Client: The target is a hemerythrin-like domain-containing protein from Rhodospirillales.

Target sequence: MEWDAAYAIGQSAVDGDHQRLFQLFNQFNAAIAAGETRESANRFLRELADYSAYHFRREEGLMHAIGYPDYAKHKKMHDTFADFVRRQSDSEERDLEEVQFLQSYVEMWLCGHILVMDKWFGEWLDGRAGKSGAAEPIS

Starting nanobody, numbered sequentially along the chain: EVKLVESGGGLVQPGGSLRLSCAASGSDFSYYDLGWYRQTPGKQRDLVADIMRDGSSGYGDSVKGRFTISRDNTKNTVYLQMNSLKPEDTAVYYCYGIDETVREYWGQGTQVTVSS

Backbone model:
């Protein structure tokens, strides 16, 4: 996966997190191509679990702080992915078919989540900026 | 108006250490996520390290284990301790903050040069 400006949501910390996730995924793919199937998959899943948890905490914290309307739906998607990755990281045995499934699942999830759900958050933030001069208190 | 001012940059030999500081005026850092980014000419700014308002921290791969980010909210300051410096760490380092309304703030940058 190559990082491109089209993936950016316009919030620098979140965009930096997404770039790091792409780097982790690319390191995993390179290791698999080099023949490091089982050990590389376990290492990748541990790193992905740790970093995605950190990244999700940031996104959810920002969304909560500003009252983002789709916060609950967004958090549920994060929790589902985090749970999947955690369960996969506990697996002791893995064949090539399972590794290829993981590669496809993670790629599809990252691309789909960033390009749709996170971009929506970025667009919402931009629309809020147009309202900042007359904003009322939010309870 | 919030202003972020970096200090502590300079020239250092490979294997050396530097400590960057970023101080703010006009705000209370306890409500901010903070971080350090770096940039070399012709490239995008890369995350070096960040620290959320709850104290959780994260690092870029190339600096993990060598750099430490910390914050002192009573002094409105964020620090980056850089150890075991390498020539590839040469860059302009920018302080970065996100306030409680998700507004971004950038410092003017401080040059770090690692060269023998």
């Amino acid at each position: 996966m190559e990082w491109d400006a089209a993936y950016a949501i316009g919030q620098s910390a979140v965009d930096g997190d997404h770039q790091r996730l792409f780097q982790l995924f690319n390191q995993f793919n390179a290791a698999i191509a080099a023949g490091e199937t089982r050990e590389s998959a376990n290492r990748f899943l541990r790193e992905l679990a740790d970093y995605s948890a950190y990244h999700f905490r940031r996104e959810e914290g920002l969304m909560h702080a500003i009252g983002y309307p789709d916060y609950a739906k967004h958090k549920k998607m994060h929790d589902t992915f985090a749970d999947f990755v955690r369960r996969q990281s506990d697996s002791e045995e893995r064949d090539l078919e399972e590794v290829q499934f993981l590669q496809s699942y993670v790629e599809m999830w990252l691309c789909g989540h960033i390009l749709v759900m996170d971009k929506w958050f970025g667009e919402w933030l931009d629309g809020r900026a147009g309202k900042s001069g007359a904003a009322e208190p939010i309870s | 108006e919030v202003k972020l001012v970096e200090s502590g940059g300079g020239l250092v030999q490979p294997g050396g250490s530097l400590r960057l500081s970023c101080a703010a005026s006009g705000s209370d850092f306890s409500y901010y996520d903070l971080g350090w980014y770096r940039q070399t000419p012709g490239k995008q700014r890369d995350l070096v390290a960040d620290i959320m308002r709850d104290g959780s921290s994260g690092y870029g791969d190339s600096v993990k284990g060598r750099f430490t980010i910390s914050r002192d909210n009573t002094k409105n300051t964020v620090y980056l301790q850089m150890n075991s410096l390498k020539p590839e760490d040469t860059a302009v380092y920018y302080c970065y903050g996100i306030d409680e309304t998700v507004r971004e703030y950038w410092g003017q940058g401080t040059q770090v040069t690692v060269s023998s």

Consultant: Nothing here is measured, as the structures and all changes in binding are a model's predictions.

Client: The binder's M52, in CDR2, rests against the target's Y54, R57 and R58. What does M52F do?

Consultant: The variant is expected to be a stronger binder and becomes the running best. F52 meets the same residues, and a flat ring probably suits the tyrosine and arginines better than a flexible chain does. Elsewhere, the binder's I98 gains contact with the target's L62, and its D50 no longer lies near the like-charged target D17. The binder's D33 loses a salt bridge to R58, and its Y37 a hydrogen bond to the target's S12 backbone.

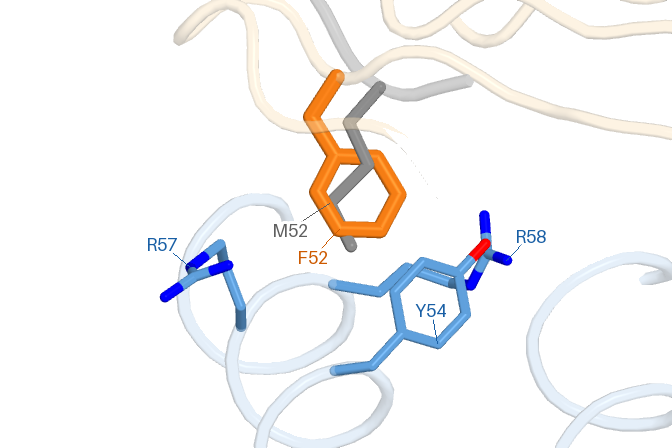
M52F, with the old side chain in gray, the new one in orange and the target's Y54, R57 and R58 in blue. Here and below, any dashes link polar atoms that lie close in one sampled model; a bond that most other predictions lack is treated as absent in the text.

Client: D50, also in CDR2, touches and hydrogen-bonds to the target's Y54 and forms a salt bridge with R58. What about D50E?

Consultant: Predicted binding is about the same, so D50 stays. Glutamate keeps the hydrogen bond and salt bridge, which suggests that either acid can serve. It no longer nestles against Y54, and the binder's F52 loses contact with R57 and R58.

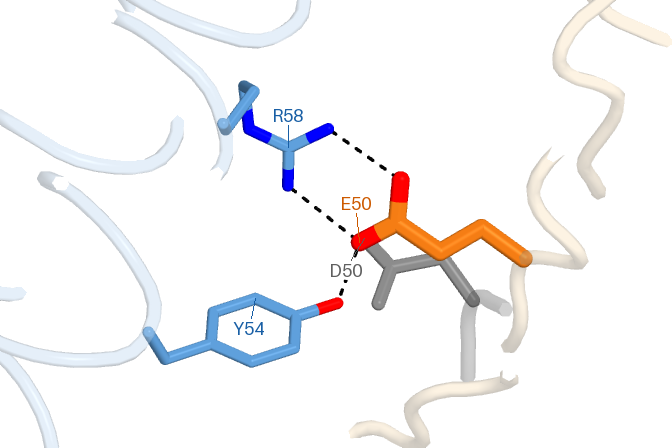
D50E beside the target's Y54 and R58.

Client: In CDR3, E104 hydrogen-bonds to the target's Q11 and S12, including the S12 backbone, and lies against S12. How does E104I fare?

Consultant: Expect a much weaker binder, for which no reliable binding arrangement emerges. Isoleucine's side chain cannot form hydrogen bonds, so it probably leaves this polar spot, where a target loop meets a helix, unsatisfied.

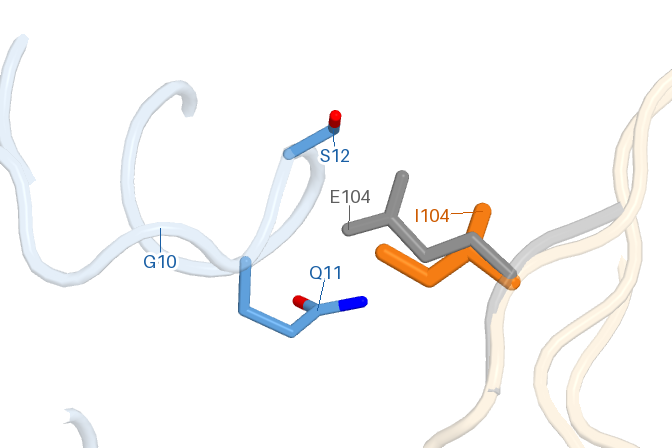
E104I laid onto the earlier design's pose, near the target's G10, Q11 and S12.

Client: And D50M, replacing the binder's acid that engages the target's Y54 and R58?

Consultant: This variant is expected to be a far weaker binder, and its position on the target is uncertain. Methionine offers no charge to R58 and is a poor hydrogen-bond partner for Y54. Since glutamate is tolerated, the missing acid is the likely cause.

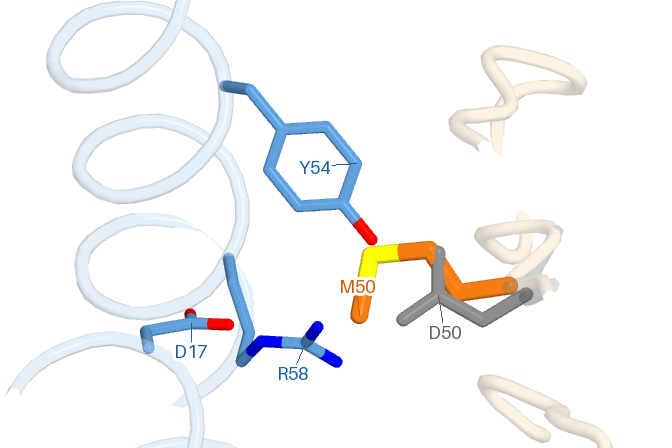
D50M laid onto the earlier design's pose, near the target's D17, Y54 and R58.

Client: D54 in CDR2 only grazes the target's R57 in the running best. What happens with D54N?

Consultant: A weaker binder is expected. N54 grazes R57 too, so the contacts alone show no cause. Aspartate forms a salt bridge with that arginine in the starting design, however, and its charge may help even at a distance.

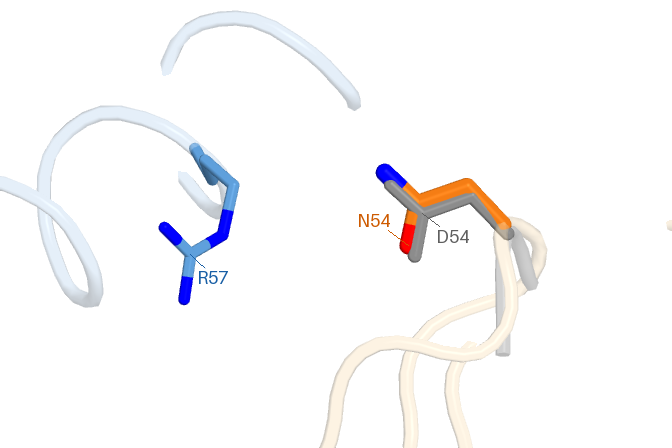
D54N beside the target's R57.

Client: Y96 in CDR3 hydrogen-bonds to the target's Q11 and the A13 backbone, and leans on A13. What does Y96F give?

Consultant: It is expected to be a weaker binder. The ring still meets A13, but the hydrogen bonds disappear with the hydroxyl, which probably accounts for the decline. The binder's S56 gains a hydrogen bond to the target's R57, and its V102 reaches Q11, apparently without making up the loss.

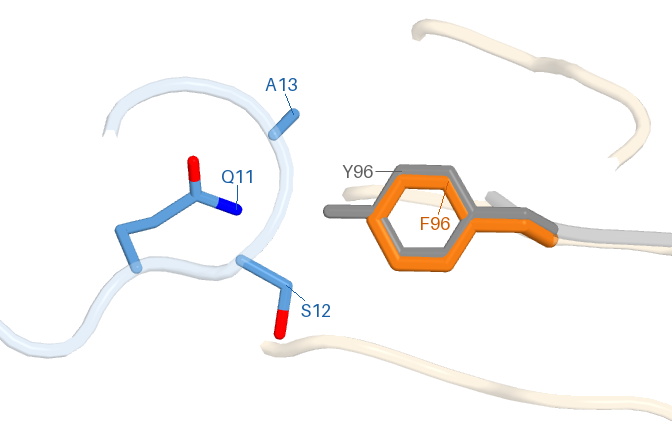
Y96F with the target's Q11, S12 and A13.

Client: The binder's S57, in CDR2, just brushes the target's Y54. What about S57T?

Consultant: The variant is expected to bind about as well as the running best, which keeps its serine. T57 makes no lasting contact with the target, so this position seems to contribute little.

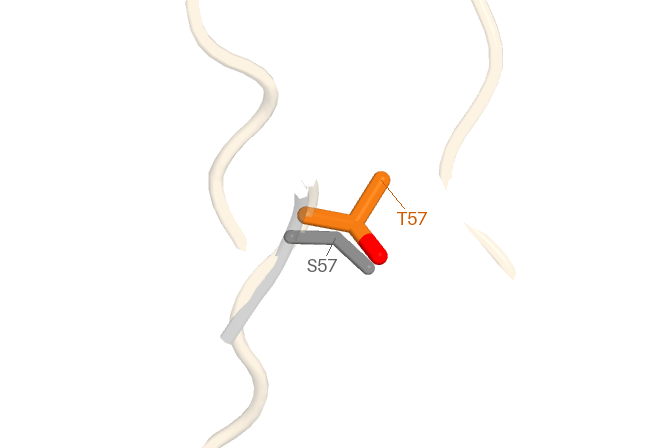
S57T, with no target residue close enough to be drawn.

Client: V102 in CDR3 sits against the target's hydrophobic L62, I66 and L125. How does V102M do?

Consultant: It is expected to be a much weaker binder. M102 keeps those partners, also reaches the target's F121 and Q11, and hydrogen-bonds to Q11 through its backbone. The added contacts do not explain the result. Perhaps the long, flexible chain fits the patch less comfortably than compact valine.

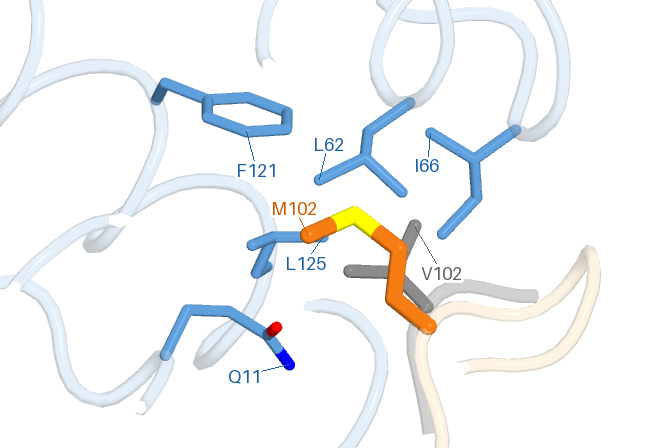
V102M among the target's Q11, L62, I66, F121 and L125.

Client: What about E104W, at the binder position that hydrogen-bonds to the target's Q11 and S12?

Consultant: A far weaker binder is expected, and the model finds no convincing placement for it. Tryptophan is bulky and cannot accept hydrogen bonds as a carboxylate does. Together with isoleucine, it suggests that hydrophobic surface cannot replace those polar contacts.

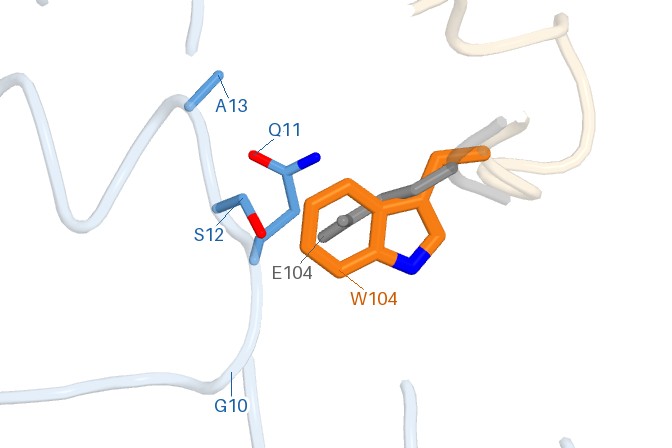
E104W laid onto the earlier design's pose, near the target's G10, Q11, S12 and A13.

Client: The binder's Y96 bonds to the target's Q11 and A13 and lies against A13. What does Y96N do?

Consultant: That gives what is expected to be a much weaker binder. N96 has no stable hold on the target, and the binder's I98 loses contact with L62, although its S56 gains a hydrogen bond to R57. Asparagine is polar but probably too short to reach tyrosine's partners.

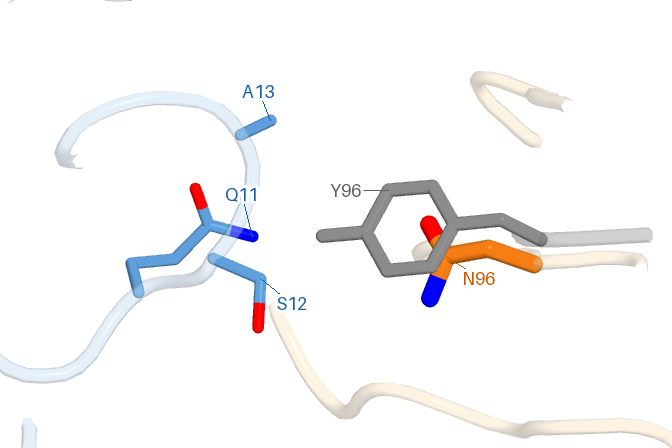
Y96N with the target's Q11, S12 and A13.

Client: I98 in CDR3 rests on the target's L62. What comes of I98V?

Consultant: This one is expected to be a stronger binder, and it becomes the running best, carrying F52 and V98. Valine only skims the target's Q11 and L62, so the contacts do not account for the gain. A smaller side chain might let CDR3 settle more easily.

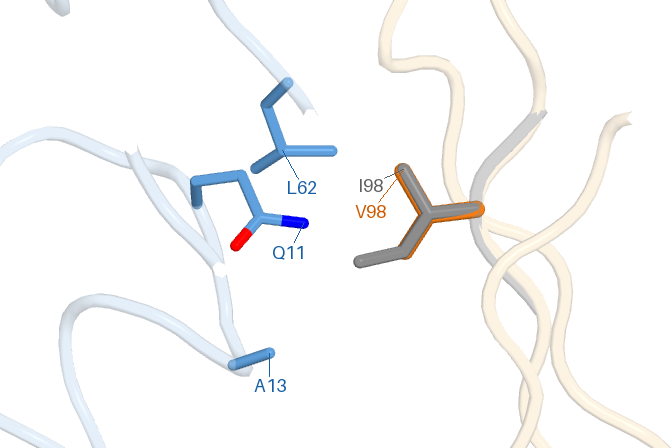
I98V near the target's Q11, A13 and L62.

Client: The binder's F52 lies against the target's Y54, R57 and R58. With V98 in place, what does F52M do?

Consultant: Returning to methionine is expected to make a weaker binder, so F52 stays. M52 touches the same residues, while the binder's G58 gains a backbone hydrogen bond to Y54 and its S56 loses contact with R57. The ring is favored with either residue at 98, which points to a better fit on this helix.

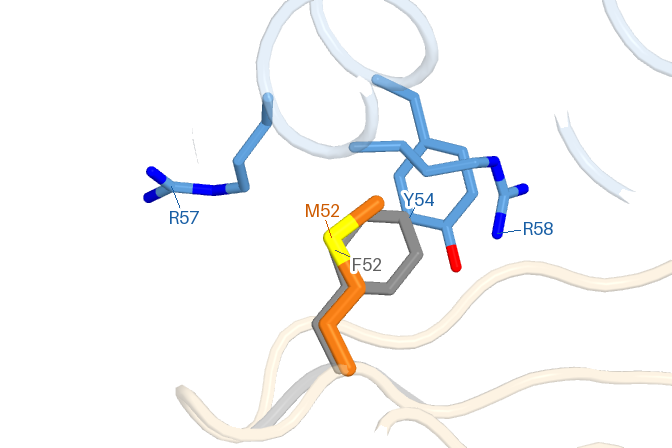
F52M against the target's Y54, R57 and R58.

Client: What about D50V, where the binder's aspartate pairs with the target's R58 and bonds to Y54?

Consultant: The variant is expected to be a far weaker binder, with no dependable docked structure. Valine is near aspartate in size, but its side chain makes neither salt bridges nor hydrogen bonds. Chemistry appears to matter more than length here.

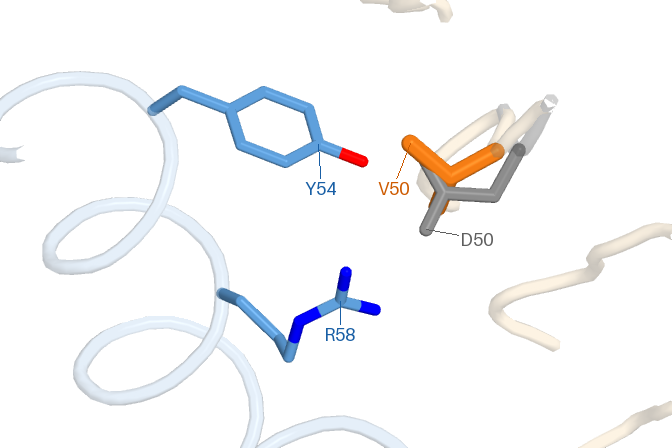
D50V laid onto the earlier design's pose, near the target's Y54 and R58.

Client: And V102G, at the binder's contact with the target's L62, I66 and L125?

Consultant: Here a much weaker binder is expected. Glycine leaves the patch uncovered and makes only a backbone hydrogen bond to the target's Q11. The binder's Y96 and E104 lose their bonds to Q11, while its R53 picks up the target's A65. Considering methionine too, the patch seems to need a hydrophobic side chain of modest size.

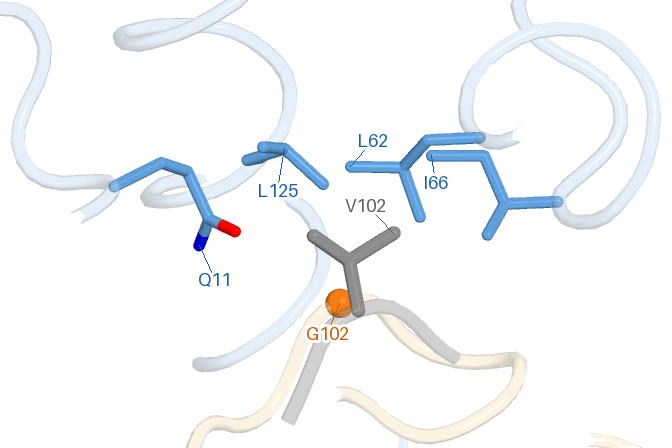
V102G with the target's Q11, L62, I66 and L125.

Client: In the running best, Y96 touches the target's S12 and A13 and hydrogen-bonds to Q11 and the A13 backbone. How does Y96S fare?

Consultant: It is expected to be a weaker binder. S96 keeps a hydroxyl but makes no sustained target contact, suggesting that the ring is needed to hold that group within reach. The contacts do not settle why the drop is milder than with asparagine, which is compared with a different running best.

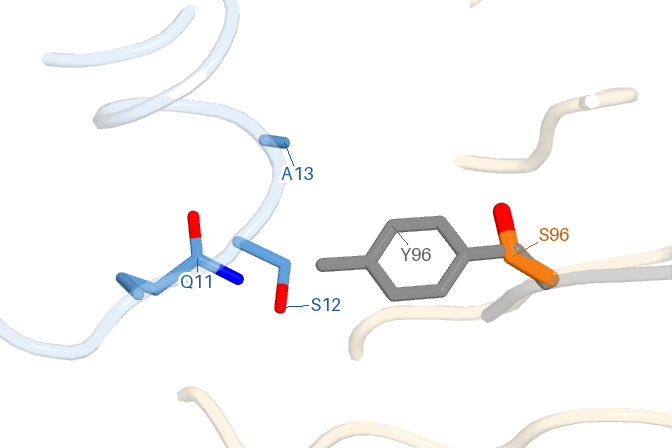
Y96S with the target's Q11, S12 and A13.

Client: The binder's G58, in CDR2, makes only glancing contact with the target's Y54. What does G58H do?

Consultant: A stronger binder is expected, and this variant becomes the running best. H58 lies against the target's Y51 and Y54, probably supplying ring contacts where glycine has no side chain. The gain comes even though the binder's E104 loses its hydrogen bond to Q11.

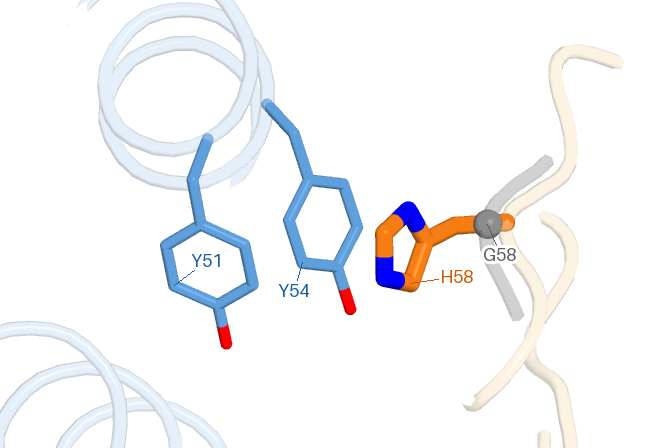
G58H against the target's Y51 and Y54.

Client: Which design is best overall?

Consultant: The one with the substitutions M52F, I98V and G58H, which is expected to be a far stronger binder than the starting nanobody and has a confidently predicted interface.

Final sequence: EVKLVESGGGLVQPGGSLRLSCAASGSDFSYYDLGWYRQTPGKQRDLVADIFRDGSSHYGDSVKGRFTISRDNTKNTVYLQMNSLKPEDTAVYYCYGVDETVREYWGQGTQVTVSS

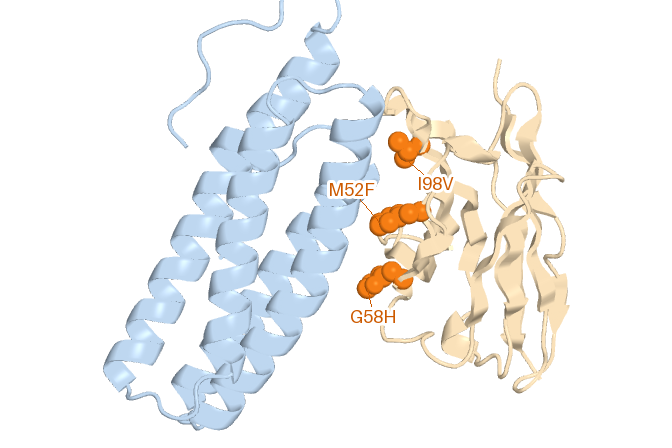
The whole final complex, with the target in pale blue, the binder in pale orange and the side chains that differ from the start as orange spheres.

Client: What does this target want from a binder?

Consultant: Along the target helix bearing Y51, Y54, R57 and R58, the predictions favor rings and acids from CDR2. That means phenylalanine at binder position 52, histidine at 58, aspartate or glutamate at 50 to engage Y54 and R58, and aspartate at 54 facing R57. Position 57 takes serine or threonine. The binder's S56 also bonds to R57 and its framework D61 pairs with the target's R20, though neither is varied here.

In CDR3, the predictions favor tyrosine at 96 and glutamate at 104 for the target's Q11 to A13 stretch. They favor valine at 102 on the target's L62, I66 and L125, and valine over isoleucine at 98 beside L62. They argue against hydrophobic replacements at 50 or 104, removing the charge at 54, losing the ring or hydroxyl at 96, and either lengthening or removing the side chain at 102.